Side-chain changes in a minibinder against a Leptotrichiaceae thioredoxin family protein

The starting design is a 65-residue minibinder that sits against its target, a thioredoxin family protein from Leptotrichiaceae, with one strand and one helix doing most of the touching. All structures here are computed, and each outcome reflects a prediction about the interface, not a measured affinity.

Target sequence: MTNYNEYLKFNEDVYAQKQEKILPKIVIDYDTTDAIKKISKSINLMVYAEPYCPDSRAVVAVLERIRKCNPNCINIEYIPRKGNEYKLNMISEGKIPTVFLVDGIKLTTIISERPEPVKKIIESSDNPEEEIYNFRIGKYNSEIISSIIEVITKE

Starting binder sequence: VEPFPEREANGRKEILSSPSDIIRVLRAVRRLVREGDYERAERIASLLISLLEDTARASGESVPQ

Predicted starting complex, target first:
Amino acid sequence: MTNYNEYLKFNEDVYAQKQEKILPKIVIDYDTTDAIKKISKSINLMVYAEPYCPDSRAVVAVLERIRKCNPNCINIEYIPRKGNEYKLNMISEGKIPTVFLVDGIKLTTIISERPEPVKKIIESSDNPEEEIYNFRIGKYNSEIISSIIEVITKE
Amino acid sequence: VEPFPEREANGRKEILSSPSDIIRVLRAVRRLVREGDYERAERIASLLISLLEDTARASGESVPQ
Repeated sequence: MTNYNEYLKFNEDVYAQKQEKILPKIVIDYDTTDAIKKISKSINLMVYAEPYCPDSRAVVAVLERIRKCNPNCINIEYIPRKGNEYKLNMISEGKIPTVFLVDGIKLTTIISERPEPVKKIIESSDNPEEEIYNFRIGKYNSEIISSIIEVITKE
Repeated sequence: VEPFPEREANGRKEILSSPSDIIRVLRAVRRLVREGDYERAERIASLLISLLEDTARASGESVPQ
């Protein structure tokens, strides 16, 4: 399994350092943390991401913090886009990050580049570049968290 | 060329959501072989194999070489 530590090695060290600086800034409230800790079944996630991508860094920071809340049940496989472009284009929009829930052979798309509410904010904005920057610096972390939690806490 | 079968459930896109999706992909491969398009047939078969390998690894399953 290619874990978070291997994901940090996909690109130059400077990007791993950028990734690591985001992790401690992630805030997950008590009710959400409690719900994650109560997960009792195996959750398998597959994530196309690379540290050089600032959108990837934002999403992966949330994923790693969620995983740490219940590391016995939550497993995350990381796949770089490099060398997998054709495959990613055939199963998604071809963008990173892309987050799937794995259930047997089935892939359920959780996030395709950015959460859907964030895509709507960017799409309707007079300044889309500013909203993309806002996503990357964590303004929309709650949307990342809720997109993931909605799927992994469902029974 | 046919993309991988996808469905939508609960507002979310699903890939390979049932055995029928695998059958559909394999039927596409068989059709291409019958038409003599071996290059495309191999490419689609390899893609399916790669996806199944990925999902097996993500689930902690051993993957045949």

The binder's strand, R12 to I15, pairs through backbone hydrogen bonds with target L107 and T109, while binder R12 and E14 form salt bridges with target E150 and K106. The binder's second helix lays L47, L51 and T55 across a largely hydrophobic surface that includes target Y86, M90, I91, V102, I105 and L107. From the same helix, S50 and D54 engage target K87. Each round makes one mutation in the running best, initially this design.

The first round makes E2I, and predicted affinity is essentially unchanged. Glutamate in the binder's N-terminal loop only grazes target M90, and isoleucine does the same, so the added hydrophobicity finds little use. The starting design is kept.

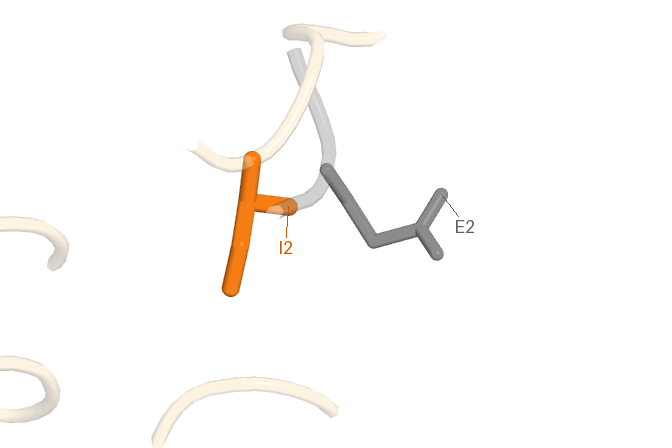
E2I, with no target residue near enough to draw; close-ups show the old side chain in gray, the new one in orange and target residues in blue. Dashes in these pictures mark polar contacts in a single prediction; the description keeps to bonds found in a majority of the models.

With T55I in round 2, predicted affinity rises. Threonine in the second helix lies against target V102, I105 and L107; isoleucine keeps the latter two and exchanges V102 for M46. Replacing a hydroxyl with hydrocarbon probably suits these nonpolar strand residues. Nearby, binder A58 moves from target V102 to M46 and E77, and binder R57 also reaches E77, though a few contacts lapse, including binder L52 with target I105. This design becomes the running best.

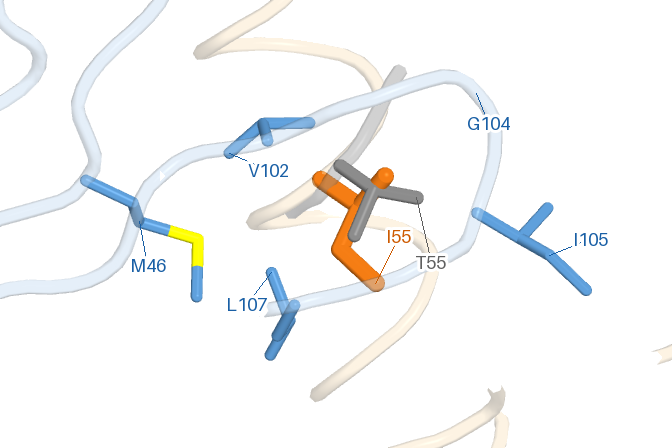
T55I among target M46, V102, G104, I105 and L107.

Round 3 tries P3V, which leaves predicted affinity about level. Both residues merely brush target M90, and the loss of a contact between binder S17 and target K106 has no evident cost. Proline stays.

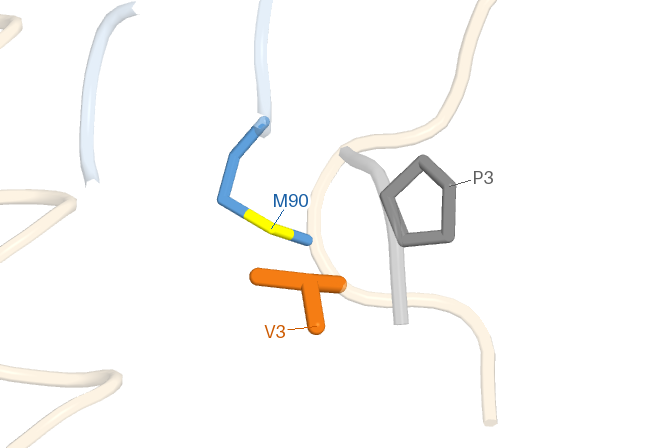
P3V beside target M90, with the old binder superimposed on the new pose.

R43E, in round 4, makes no clear difference to predicted affinity. Either side chain rests against target Y86, which suggests that this contact is indifferent to the sign of the charge. The mutation is not retained.

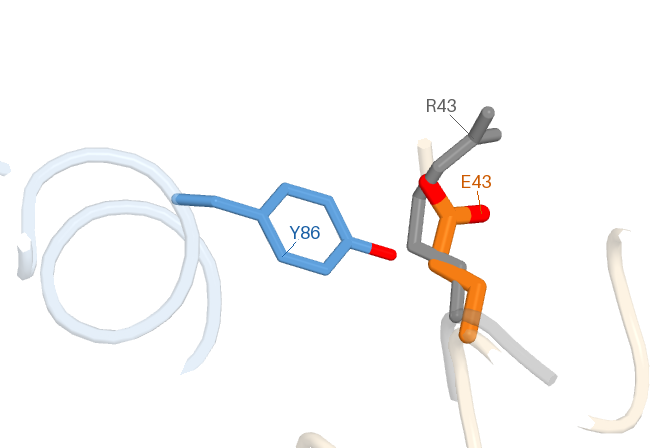
R43E beside target Y86.

Round 5 introduces K13Y, and predicted affinity falls sharply. Lysine hydrogen-bonds to target T109 through its backbone. Tyrosine preserves those bonds, leans on target I91 and T109, and adds a hydrogen bond to the I91 backbone. However, binder R12, I15 and I55 lose side-chain packing with target T108, L107 and M46, respectively, although I15 gains target F100. The ring may be accommodated at the expense of the surrounding fit, and it is dropped.

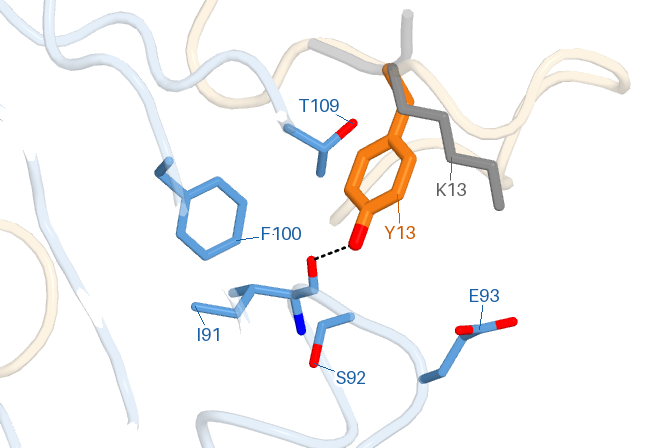
K13Y with target I91, S92, E93, F100 and T109.

D54K follows in round 6 and brings a large fall in predicted affinity. In the running best, the aspartate touches target M46 and I79, hydrogen-bonds to Y48 and forms a salt bridge with K87. With lysine, the complex cannot be placed reliably, so no new contacts can be described. A likely cause is that a longer, positive side chain beside target K87 replaces attraction with repulsion. Aspartate is kept.

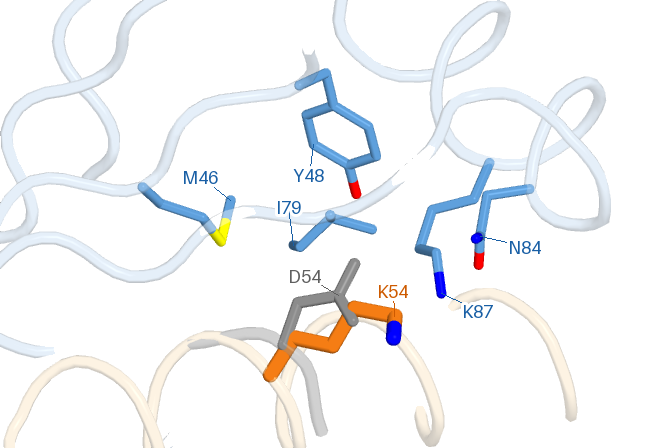
D54K with target M46, Y48, I79, N84 and K87.

In round 7, A58N lowers predicted affinity steeply. Alanine sits against target M46 and E77, whereas asparagine hydrogen-bonds to E77 and the L45 backbone and touches V102 instead of M46. Binder R57 loses target E77, binder I15 loses its packing with target L107, and binder D54 comes close to the like-charged E77. The larger side chain seems to shift the helix at a cost that its hydrogen bonds do not repay, so alanine remains.

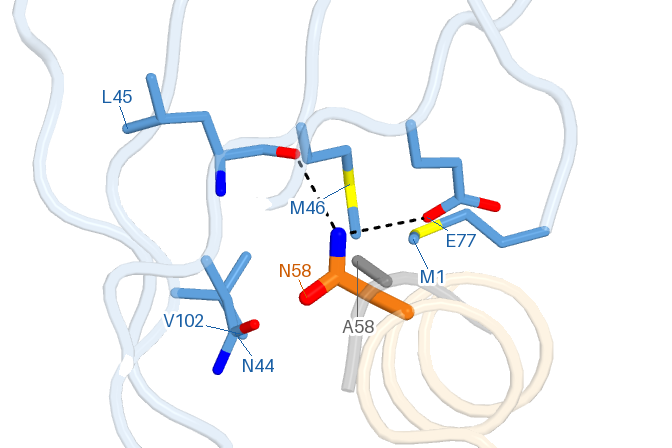
A58N with target M1, N44, L45, M46, E77 and V102.

Predicted affinity holds steady under P3D in round 8. Like proline and valine, aspartate hardly reaches target M90. A new hydrogen bond from binder K13 to the backbone of target I91 brings no apparent benefit, and the running best stands.

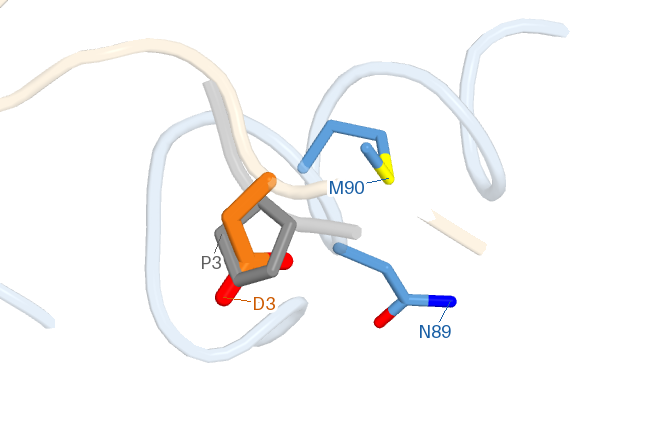
P3D near target N89 and M90.

Round 9 makes E2S, and predicted affinity rises. Where glutamate only skims target M90, serine settles against it and hydrogen-bonds to its backbone. Since isoleucine made no difference here, the gain plausibly comes from a short polar side chain that can tether the loop to the target's main chain. Binder S17 loses its contact with target K106. The design, now carrying E2S and T55I, becomes the running best.

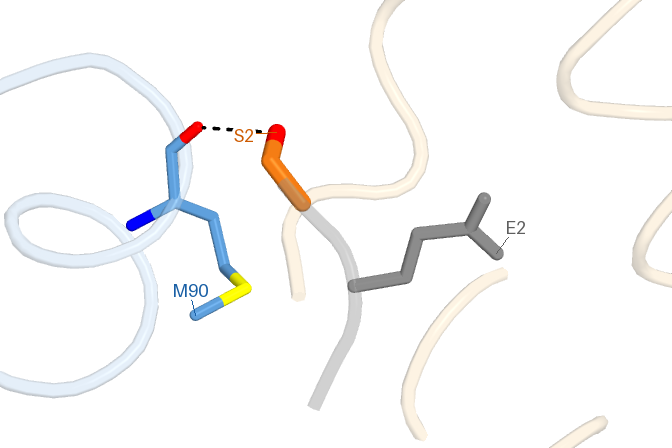
E2S beside target M90.

L32A, in round 10, leaves predicted affinity much as it was. Neither residue at this position in the first helix makes lasting contact with the target, so the result says little about the interface. Leucine stays.

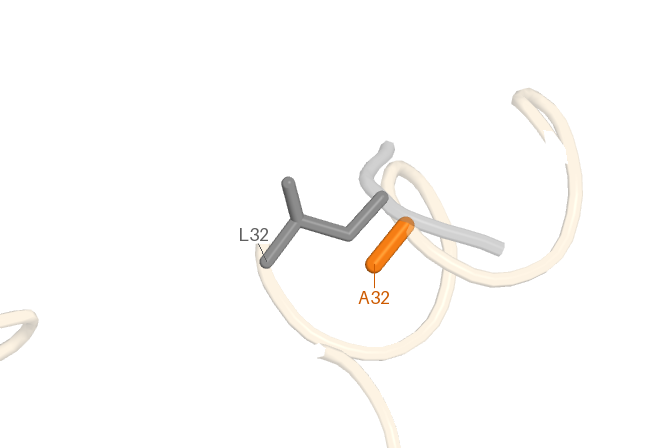
L32A, with no target residue near enough to draw.

Round 11 tests I22V, with no appreciable change in predicted affinity. Isoleucine in the first helix rests on target I105, and the shorter valine scarcely reaches it. That contact appears to contribute little, and the mutation is set aside.

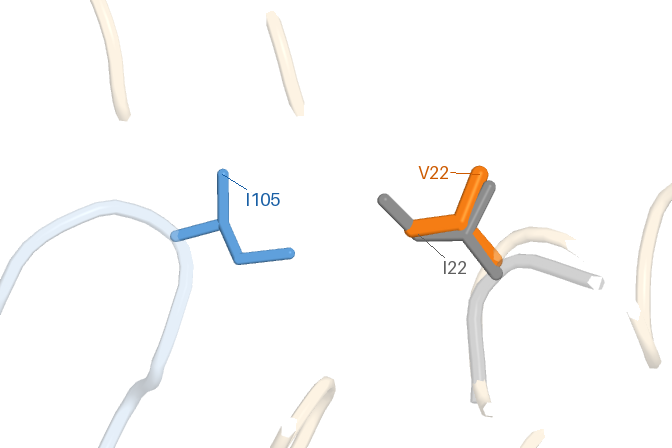
I22V beside target I105.

With S59R in round 12, predicted affinity again stays level. Serine lies at the fringe of target N44, V102 and G104; arginine makes firmer contact with V102 and G104 and hydrogen-bonds to the G104 backbone. Binder F4 meanwhile loses target M90, which may offset the gain. Serine is retained.

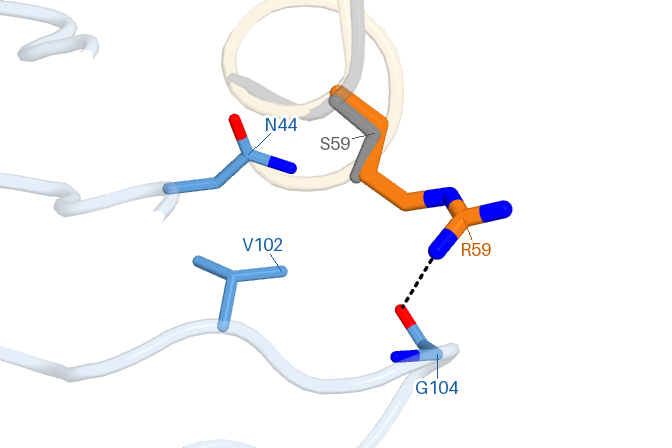
S59R with target N44, V102 and G104.

Round 13 brings L47R, and predicted affinity falls. Leucine nestles among target Y86, K87 and M90, while arginine keeps only Y86 and M90. Binder R43, D54 and R57 also lose target Y86, M46 and E77, respectively, although other contacts form, such as binder L51 with target M90. A positive charge probably fits poorly in a mostly nonpolar patch next to a lysine. Leucine is kept.

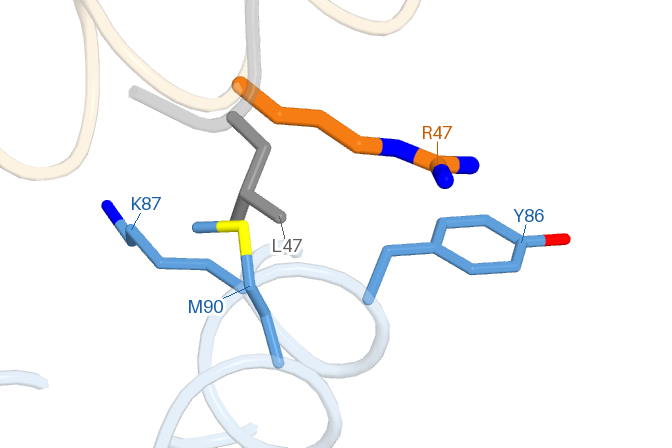
L47R with target Y86, K87 and M90.

R43E returns in round 14, now alongside S2, and predicted affinity is once more about the same. This time the glutamate largely withdraws from target Y86, and binder R40 hydrogen-bonds to that tyrosine. This edge of the interface seems able to rearrange freely. The running best is unchanged.

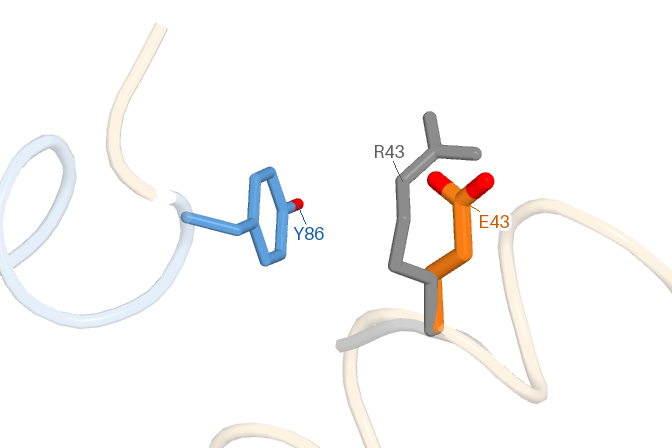
R43E near target Y86.

In round 15, I22M has little effect on predicted affinity. Methionine, like valine, makes only glancing contact with target I105, while binder L52 regains I105 and binder S17 regains target K106. With no net advantage, isoleucine stays.

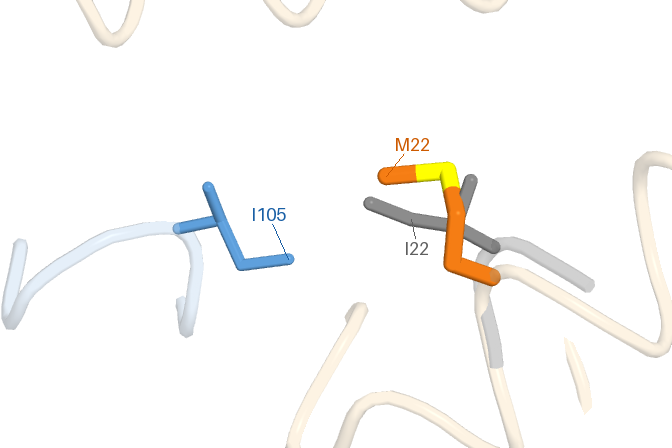
I22M beside target I105.

Round 16 makes N10G, and predicted affinity hardly moves. The asparagine, in the loop preceding the binder's pairing strand, only brushes target K154, so glycine has little to give up when it loses that touch. It is not carried forward.

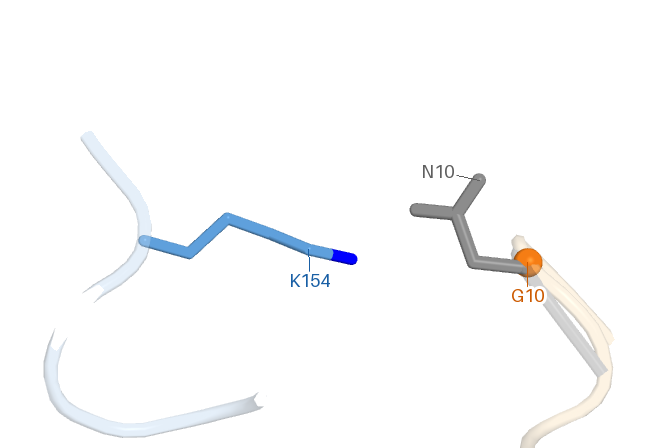
N10G near target K154.

R12K, in round 17, leaves predicted affinity at a similar level. Lysine preserves the salt bridge with target E150 and the contacts with T108 and V151, but lacks arginine's hydrogen bonds to the backbone of T109 and I110. Those bonds appear dispensable when a long, positive side chain remains. Arginine is retained.

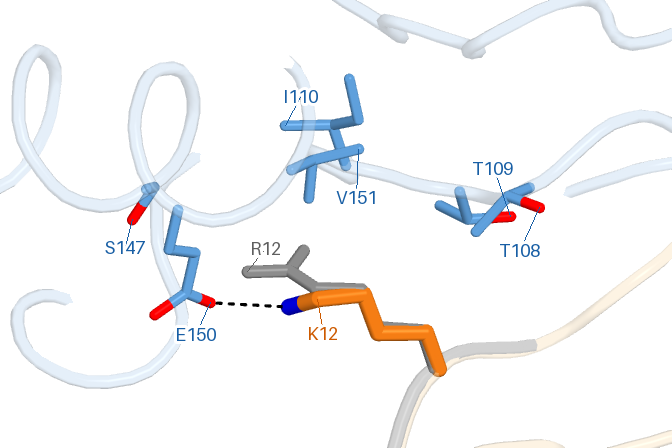
R12K with target T108, T109, I110, S147, E150 and V151.

Predicted affinity shows no clear response to E14V in round 18. Valine still lies against target K106 but cannot form glutamate's salt bridge. That charge pair may be worth little, or valine's preference for strands may compensate. The running best keeps glutamate.

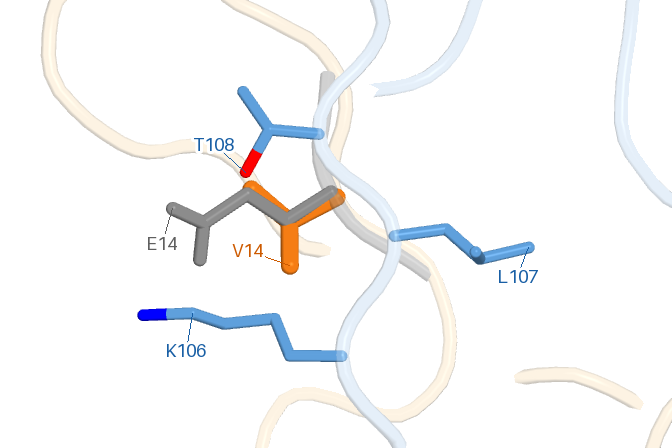
E14V with target K106, L107 and T108.

Round 19 applies K13Y to the design carrying S2, and predicted affinity falls sharply again. Tyrosine retains lysine's backbone bonds to target T109, leans on that residue and hydrogen-bonds to the I91 backbone. Binder G11, E14 and S17 gain contacts, while binder R12 loses target V151 and its bond to the I110 backbone. The losses differ from those in round 5, and R12K shed the same bond harmlessly, so the contacts do not fully explain the fall. Lysine stays.

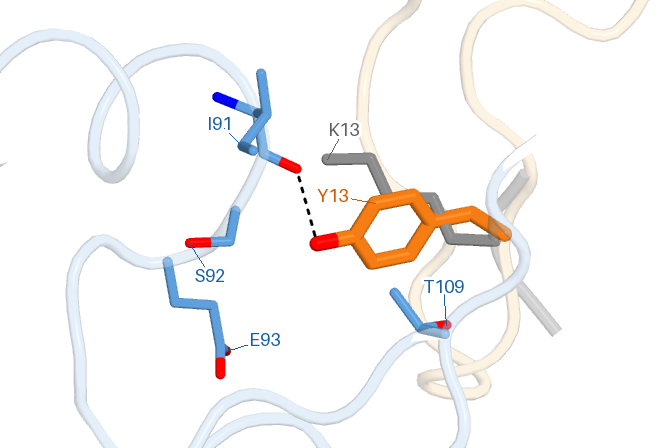
K13Y with target I91, S92, E93 and T109.

The best design overall is that of round 9, which combines T55I and E2S. Its predicted affinity is far above that of the starting design, and its interface is modelled with confidence.

Final binder sequence: VSPFPEREANGRKEILSSPSDIIRVLRAVRRLVREGDYERAERIASLLISLLEDIARASGESVPQ

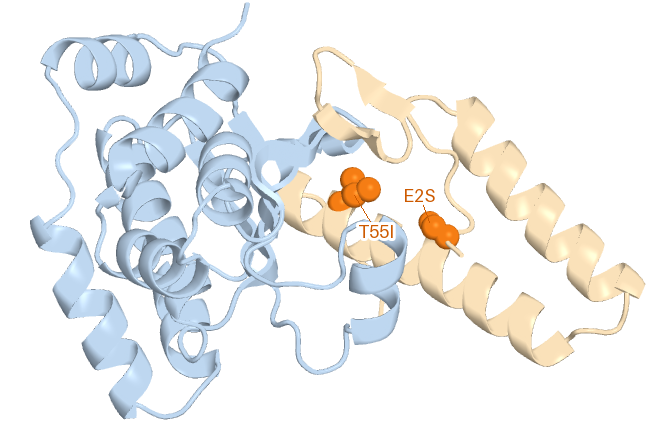
The final complex, with the target in pale blue, the binder in pale orange and the side chains that differ from the start as orange spheres.

For this target, the predictions favor a binder strand paired with target L107 and T109, beside a helix that covers the hydrophobic surface. On that helix they favor isoleucine at 55 against target M46, I105 and L107, leucine at 47 against Y86, K87 and M90, aspartate at 54 to meet Y48 and K87, and a small residue such as alanine at 58. Serine at binder position 2 adds a favorable hold on the backbone of target M90. Binder I15 and L51 also line the interface, but their importance is untested. Position 12 accepts either arginine or lysine opposite target E150, and positions 3, 10, 14, 22, 32, 43 and 59 tolerate the substitutions tried. The predictions disfavor positive side chains at 47 or 54, near target K87, as well as tyrosine at 13 and asparagine at 58, even though both of the latter add hydrogen bonds.